# Shaping a nanobody against a Campylobacter ATPase

Our target is an AAA family ATPase from Campylobacter helveticus.

Target sequence: MIFIIGGESHTGKSLLAQNLLRKTSFPYLSLDLIKMGFVKLKNPPFKVDEDEKIANFFAPFLNNFIQSALENQQNYIIEGVYLRPKKLQKWLKNDECKILFFYFFLRRILNKIMR

Starting nanobody, numbered sequentially along the chain: QVQLVESGGGLVQAGGSLRLSCAASGNISDIKFVGWYRQTPGSQRELVATILYIFNDKAGNTNYVDSVKGRFTISGDNAKNTVYLQMSSLKPEDTAVYYCNLLQPGYYTEEVYDYWGQGTQVTVSS

Here is the predicted structure of the unmutated complex.
Amino acid sequence: MIFIIGGESHTGKSLLAQNLLRKTSFPYLSLDLIKMGFVKLKNPPFKVDEDEKIANFFAPFLNNFIQSALENQQNYIIEGVYLRPKKLQKWLKNDECKILFFYFFLRRILNKIMR
Amino acid sequence: QVQLVESGGGLVQAGGSLRLSCAASGNISDIKFVGWYRQTPGSQRELVATILYIFNDKAGNTNYVDSVKGRFTISGDNAKNTVYLQMSSLKPEDTAVYYCNLLQPGYYTEEVYDYWGQGTQVTVSS
């Protein structure tokens, strides 16, 4: 089972990811940490501020990672801002891979609770 | 499209019990936030209880407002797309129209979908 948590804000994503981690005990994969791993290479494939190039680099990496993880029956929570819906469409109907932009959903929940 | 139908309202004496049902039909997500709300004439709808389902989780994450805590229980049956509000130790101040609300995300979109039922009347007599 792969949970993919995308969105533009870190506040709601981090809270949701921690709740999923507590419920599932799944390994947590931060794309920001992986990005910094590549940026710090001797010959990096991108610079830290090249968002479009980073997103294009991560699309095939993530598709191959998800495929390998599912083939090995591994579970992950993958969180980050470089998750582009159109580049992950092959997983759209796979029940073992859930792609969500939880920031907006979480904001709507908080609005209902706080009122 | 999603449709919500509440049922189980009626007239009950103080100290009595009722069970409300909210049956959902249509394109129901396995990630949803369901709430029971109530409204008296001249007031805004107020939250009563919520249940959050993340995927096909057997047990939802529940929350209650202080005025119903210990008396009301929200639960669900995801196989039937139905959520319940078990109301016990009912008081005259619980008299209201009770509404079911479903909030769900889309997959591969930033859209959030918000649905309301038509309501069911609960009347608690002295």

None of these binders has been made or tested, so every structure and outcome is a computed prediction.

## Trial 1

We begin with p.Phe55Pro/p.Thr109Ser, and predicted binding worsens. In the starting binder, Phe55 of CDR2 lies against the target's strand residues Phe3, Lys98 and Leu100, while Thr109 of CDR3 only grazes the target. The variant cannot be placed reliably, so we can only infer that losing the aromatic ring, or constraining the loop with proline, is costly. We keep the starting design.

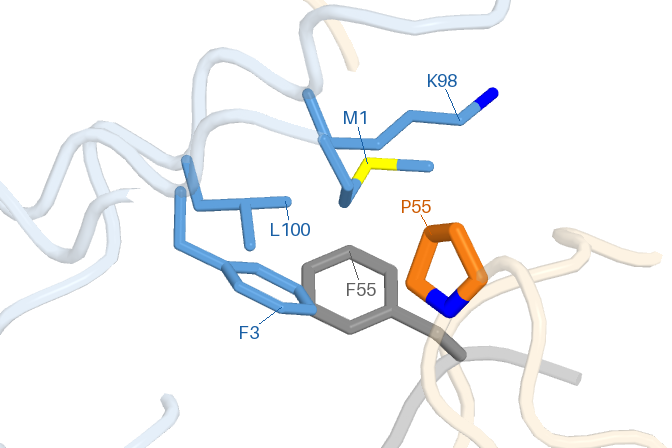
Here is p.Phe55Pro, old side chain gray and new orange, with target Phe3, Lys98 and Leu100 in blue. Each close-up shows one of several predicted models, with close polar atoms joined by dashes; only those that persist from model to model count as bonds in the text.

## Trial 2

In terms of predicted binding, p.Phe33Ile/p.Leu103Asp/p.Tyr108Asn makes the binder superior to the starting design. In CDR3, Leu103 offered only packing to target Arg108 and Lys112; aspartate forms salt bridges with both. The binder's Tyr108 hydrogen-bonded to the target backbone at Trp91 and Leu92, whereas asparagine does so at Leu92, Asn94, Cys97 and Ile99, and also pairs its own backbone with Ile99. In CDR1, Ile33 keeps target Phe105, Ile109 and Lys112 but releases Ile113.

Matching charges and satisfying backbone groups could both help, though we cannot divide the credit. All three mutations go forward.

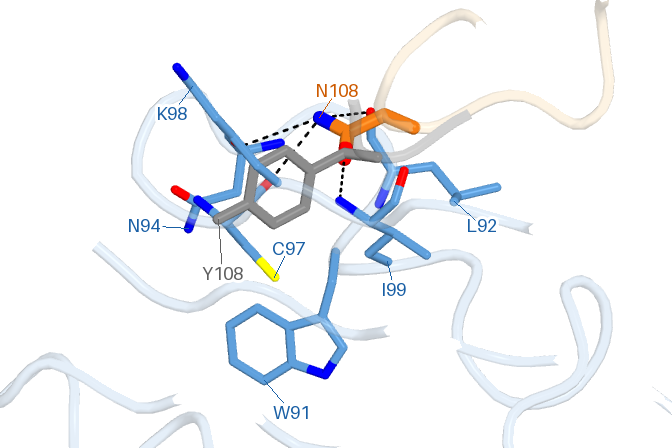
We see p.Tyr108Asn near target Leu92, Asn94, Cys97 and Ile99, with the old binder laid onto the new pose.

## Trial 3

For the p.Asp57Tyr/p.Asp103Gly/p.Thr109Val variant, the expected affinity declines sharply, and no dependable complex emerges. Binder positions 57 and 109 were marginal contacts, so suspicion falls on Gly103, which cannot form salt bridges with target Arg108 and Lys112. We stay with the trial 2 design.

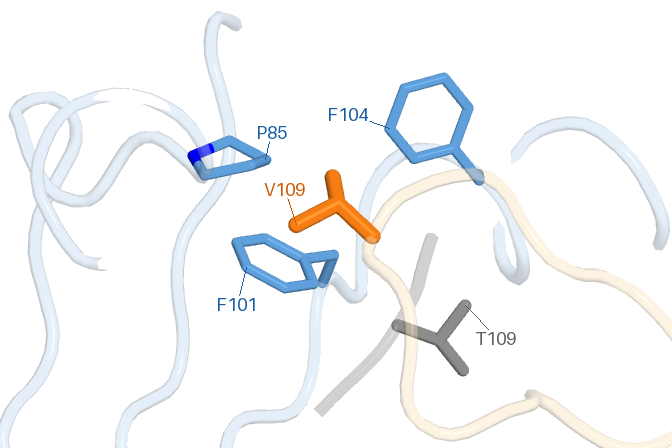
This is p.Thr109Val, overlaid on the earlier pose beside target Pro85, Phe101 and Phe104.

## Trial 4

Following p.Pro105Ala/p.Asp114Glu, the binder is predicted to bind much more weakly. Pro105 in CDR3 rested on target Leu100 and Phe105. Alanine keeps only Phe105, and the binder's Tyr107 loses Leu100 too. Binder position 114 hardly reaches target Arg108 with either acid. Perhaps the proline ring both fills space and holds the loop in shape. Neither mutation stays.

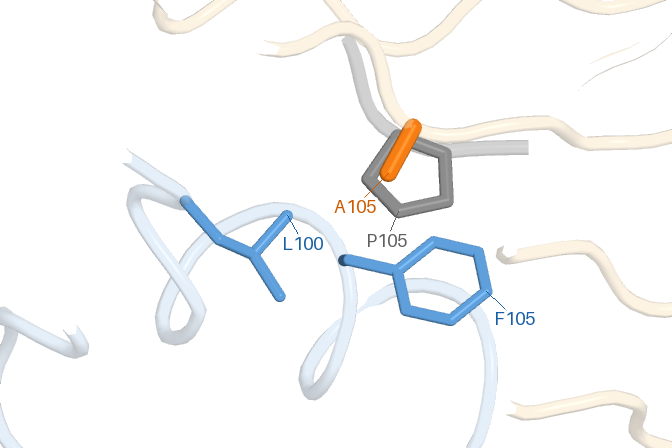
The p.Pro105Ala site appears with target Leu100 and Phe105.

## Trial 5

In the p.Ile31Phe/p.Ile33Phe/p.Asn108Tyr variant, modelled recognition of the target is poorer than in the best design so far. In CDR1, Phe31 trades target Phe105 for Leu16, Leu100 and Phe102, and Phe33 reaches target Ile113 again. The binder's Tyr108 keeps the backbone pairing with target Ile99 but lacks asparagine's other hydrogen bonds. The added aromatic packing apparently cannot make up for that, and we set the variant aside.

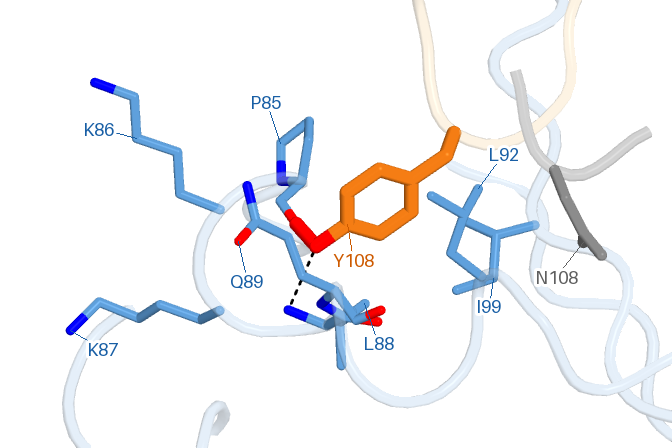
Here p.Asn108Tyr is drawn with target residues including Pro85, Leu92 and Ile99.

## Trial 6

For p.Asp30Ser/p.Asn108Gly, the computation gives much weaker binding. Asp30 in CDR1 had a salt bridge with target Lys23, which serine cannot form, and glycine removes the binder amide that gripped the target backbone. With no trustworthy structure for the variant, either loss could be responsible. We keep neither.

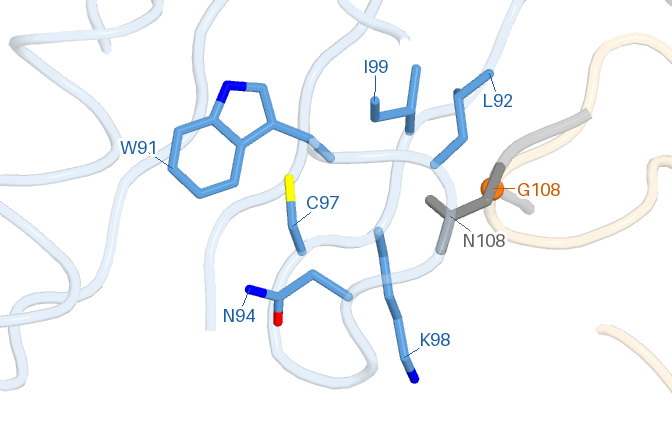
Laid onto the earlier pose, p.Asn108Gly sits by target Leu92, Asn94, Cys97 and Ile99.

## Trial 7

Binding with p.Ile54Leu/p.Tyr107Phe is predicted to improve. In CDR2, Leu54 stays against target Leu16, and a backbone hydrogen bond replaces its packing with target Asn19. In CDR3, Phe107 covers target Phe3, Lys98 and Leu100 just as tyrosine did, suggesting that this largely nonpolar patch has no need of the hydroxyl. Binder Ile31 also picks up target Leu100, while binder Asn108 gains packing against target Ile99 and loses its bond to Asn94. Both mutations go forward.

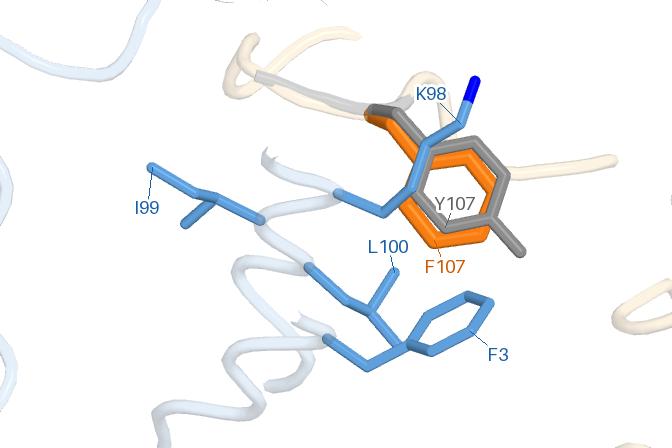
We see p.Tyr107Phe among target Phe3, Lys98, Ile99 and Leu100.

## Trial 8

In terms of expected binding, p.Asn101Asp/p.Gln104Tyr/p.Asn108Phe makes the binder far inferior to the best design so far. All three sit in CDR3, where Asn101 hydrogen-bonded to target Lys112 and Gln104 made little contact. The variant's placement is uncertain, but a phenyl ring at binder position 108 cannot replace an amide's hydrogen bonds, which may be the cost. The trial 7 design stands.

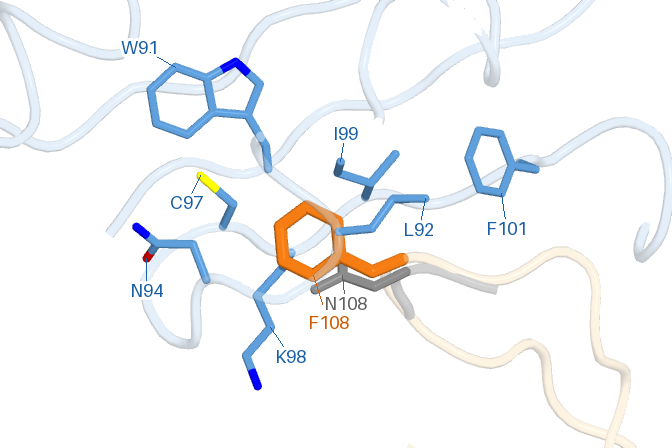
This overlay on the earlier pose shows p.Asn108Phe near target Leu92, Cys97 and Ile99.

## Trial 9

For p.Asp30Ala/p.Asp103Asn/p.Asn108Asp, the predicted affinity declines steeply. There is no reliable complex to inspect, so let us reason from chemistry. The first two mutations remove the charges that paired with target Lys23, Arg108 and Lys112. The third preserves shape, but a carboxylate cannot donate hydrogen bonds to backbone carbonyls as an amide can. We drop all three.

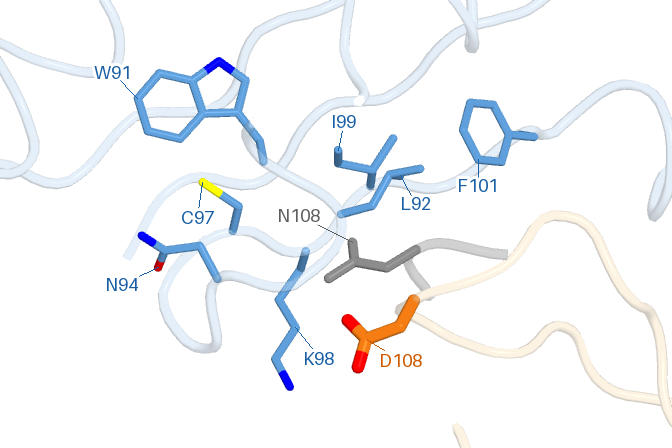
Here p.Asn108Asp is laid onto the earlier pose, beside target Leu92, Cys97 and Ile99.

## Trial 10

Following p.Lys32Arg/p.Ile33Leu/p.Asn108Pro, the binder is expected to bind far more weakly, and its position on the target is unresolved. The CDR1 changes are conservative, although leucine might fit differently against target Phe105, Ile109 and Lys112. Proline in CDR3 is the likelier problem, since it has neither a side-chain amide nor a backbone NH to offer the target's strand. Nothing is kept.

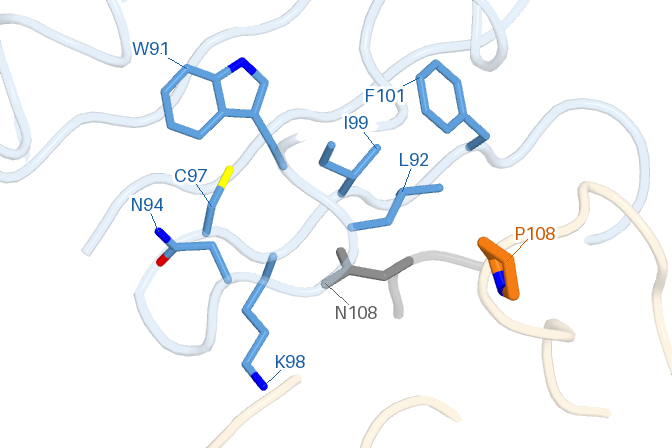
The p.Asn108Pro site is shown with target Trp91, Leu92, Cys97 and Ile99.

## Trial 11

In the p.Asn108Pro/p.Glu110Ser variant, predicted recognition is much poorer than in the best design so far. Again we get no convincing arrangement. Proline recurs with a different companion, which strengthens our suspicion, but shortening the binder's Glu110 may also cost packing against target Phe101 and Phe104. We discard the pair.

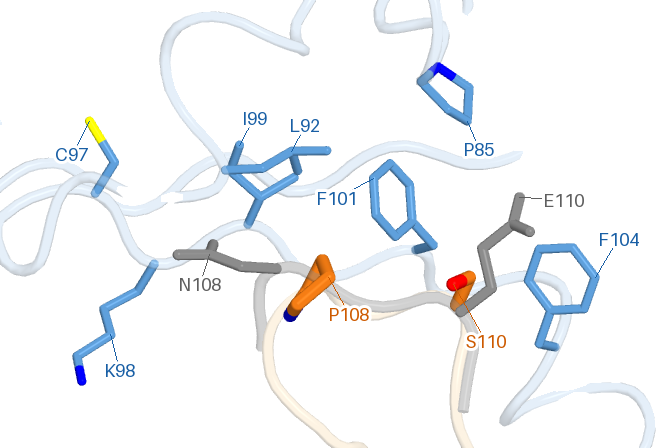
On the earlier pose, p.Asn108Pro/p.Glu110Ser appears with target Leu92, Ile99, Phe101 and Phe104.

## Trial 12

The computed result for p.Asp103Leu/p.Asn108Tyr/p.Asp114Glu is much weaker binding. Binder positions 103 and 108 return to their starting residues, presumably giving up aspartate's salt bridges and the amide's hydrogen bonds together. The starting design did dock with those residues, so the contacts do not fully explain why this variant finds no clear fit. We stay with the trial 7 design.

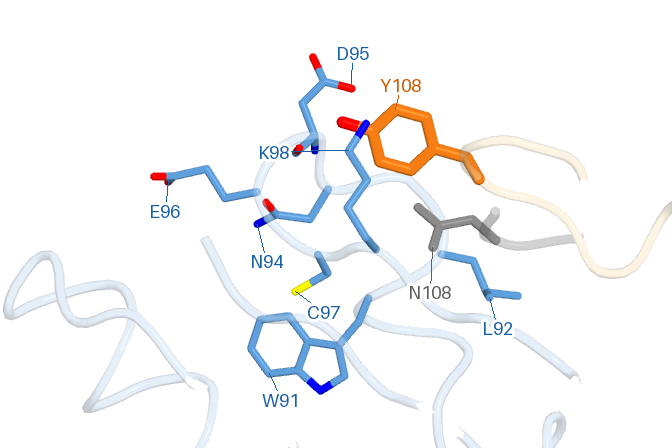
We see p.Asn108Tyr superimposed on the earlier pose, near target Trp91, Leu92, Asn94 and Cys97.

## Trial 13

Binding with p.Gln104Arg/p.Asn108Gly is predicted to worsen greatly, leaving no credible geometry. Glycine again strips away the amide that engaged the target backbone, and it may loosen CDR3. The binder's Gln104 only brushed target Phe105, but arginine there could bring unwelcome positive charge toward an already basic helix. Neither mutation is retained.

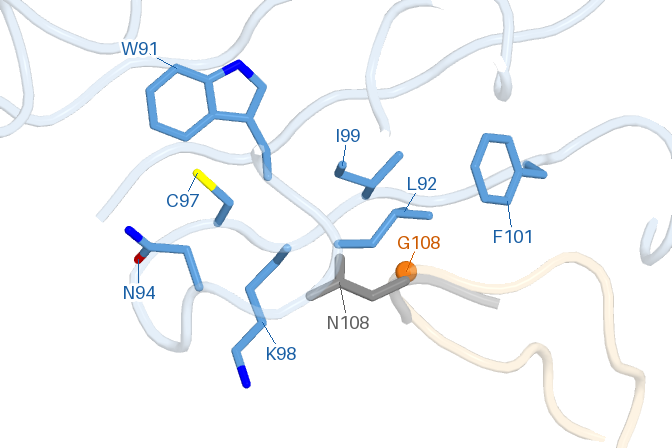
This is p.Asn108Gly on the earlier pose, with target Leu92, Cys97, Ile99 and Phe101.

## Trial 14

In terms of modelled binding, p.Asn56Pro/p.Phe107Trp/p.Glu110Gln makes the binder inferior to the best design so far. Yet each new residue gains contact: Pro56 with target Asn19, Trp107 with target Ile99, and Gln110 with target Pro85. Now look elsewhere. Binder Ile31 leaves target Leu100, binder Leu54 leaves target Leu16, and binder Phe55 exchanges target Leu20 for Leu15. Local gains seem to disturb the neighbouring loops, and we pass on them.

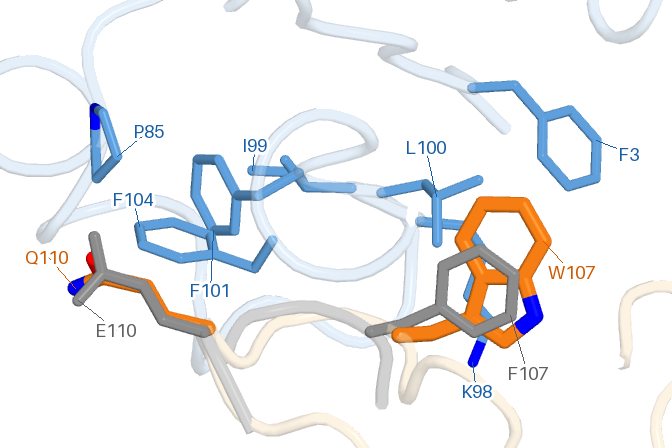
Here p.Phe107Trp/p.Glu110Gln is drawn with target Phe3, Pro85, Ile99, Leu100, Phe101 and Phe104.

## Trial 15

For the p.Thr50Ser/p.Glu110Thr/p.Asp114Glu variant, the predicted affinity improves. Thr110 in CDR3 meets target Phe101 and Phe104 as glutamate did, but without putting a charge beside their rings. Binder Phe107 adds target Ile99, although binder Asp57 loses a salt bridge with target Lys23. Ser50 in CDR2 and Glu114 in CDR3 remain at the fringe.

Threonine is a plausible contributor, though it is not tested alone. Glu114 is tolerated here, which points toward the lost proline as the trouble in trial 4. All three mutations go forward.

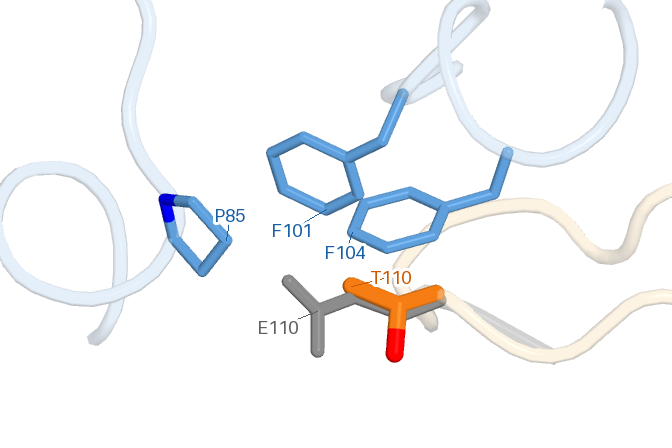
The p.Glu110Thr site appears beside target Pro85, Phe101 and Phe104.

## Trial 16

Following p.Ser50Thr/p.Gly106Ser/p.Asn108Gly, the binder is computed to bind much more weakly, with no well-defined complex. Binder positions 50 and 106 scarcely met the target, so the missing Asn108 side chain is again our leading explanation. Serine could also restrict a CDR3 bend that Gly106 allows. We keep the trial 15 design.

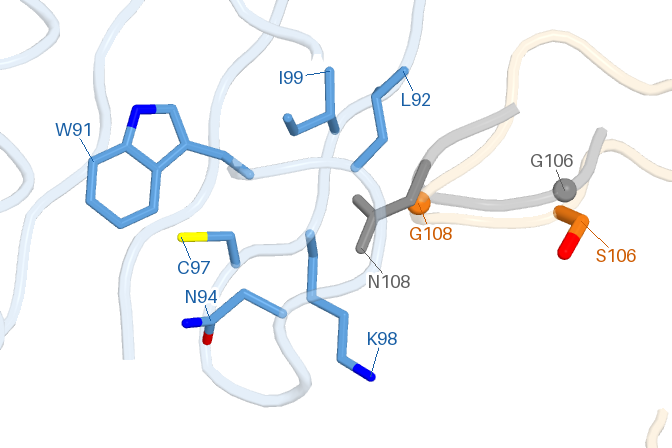
We see p.Gly106Ser/p.Asn108Gly with target Leu92, Cys97, Lys98 and Ile99.

## Trial 17

In the p.Ile33Phe/p.Thr110Asp variant, expected recognition is far poorer than in the best design so far. The binder's Phe33 reaches target Ile113, but binder Ile31, Leu52 and Asp103 lose packing against target Leu100, Ile109 and Arg108, respectively. Binder Asp110 loses target Phe101 and brings a charge back beside Phe104. Crowding and misplaced charge may both contribute, and a new salt bridge from binder Glu114 to target Arg108 does not compensate. Neither mutation stays.

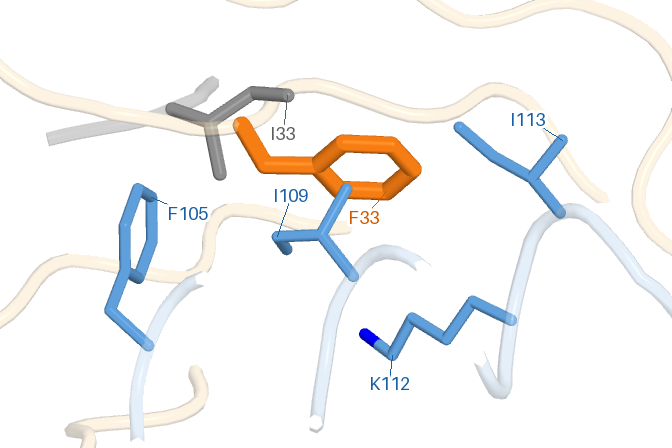
This is p.Ile33Phe against target Phe105, Ile109, Lys112 and Ile113.

## The final design and what the target wants

The overall best is the trial 15 design, carrying p.Phe33Ile/p.Thr50Ser/p.Ile54Leu/p.Leu103Asp/p.Tyr107Phe/p.Tyr108Asn/p.Glu110Thr/p.Asp114Glu. It is predicted to bind far better than the start, with moderate confidence in its interface.

Final sequence: QVQLVESGGGLVQAGGSLRLSCAASGNISDIKIVGWYRQTPGSQRELVASILYLFNDKAGNTNYVDSVKGRFTISGDNAKNTVYLQMSSLKPEDTAVYYCNLDQPGFNTTEVYEYWGQGTQVTVSS

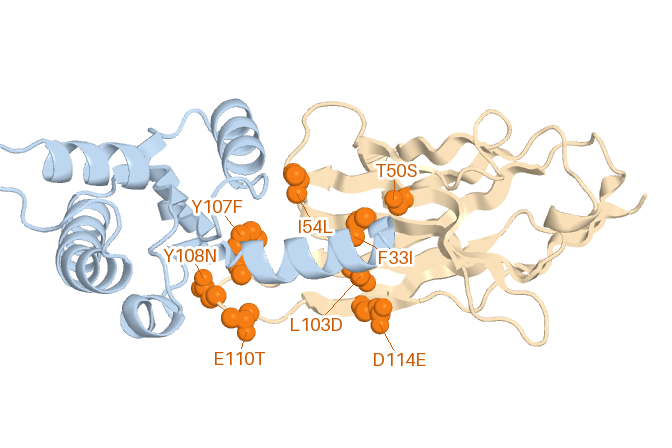
The whole final complex shows the target in pale blue, the binder in pale orange, and side chains that differ from the start as orange spheres.

So what should we take home? Mutations always came in groups, so these lessons are inferences. The predictions favor two polar anchors in CDR3. One is Asn108, a small amide bonding to the target backbone at Leu92, Cys97 and Ile99. The other is Asp103, an acid paired with target Arg108 and Lys112.

Around them, the predictions favor closely fitted hydrophobic side chains. Binder Ile33 and Leu52 lie on the target helix bearing Phe105 and Ile109, binder Ile31 and Pro105 span target Leu100 and Phe105, and binder Phe107 covers the target's strands. Leu54 and Phe55 in CDR2 meet the helix around target Leu16, while a small, neutral threonine at binder position 110 suits target Phe101 and Phe104.

In the binder, the predictions argue against replacing Asn108, neutralizing Asp103, removing Pro105 or placing an acid at position 110. They also discourage extra bulk at positions 31, 33 and 107, where larger side chains gain contacts of their own while others are lost across the interface.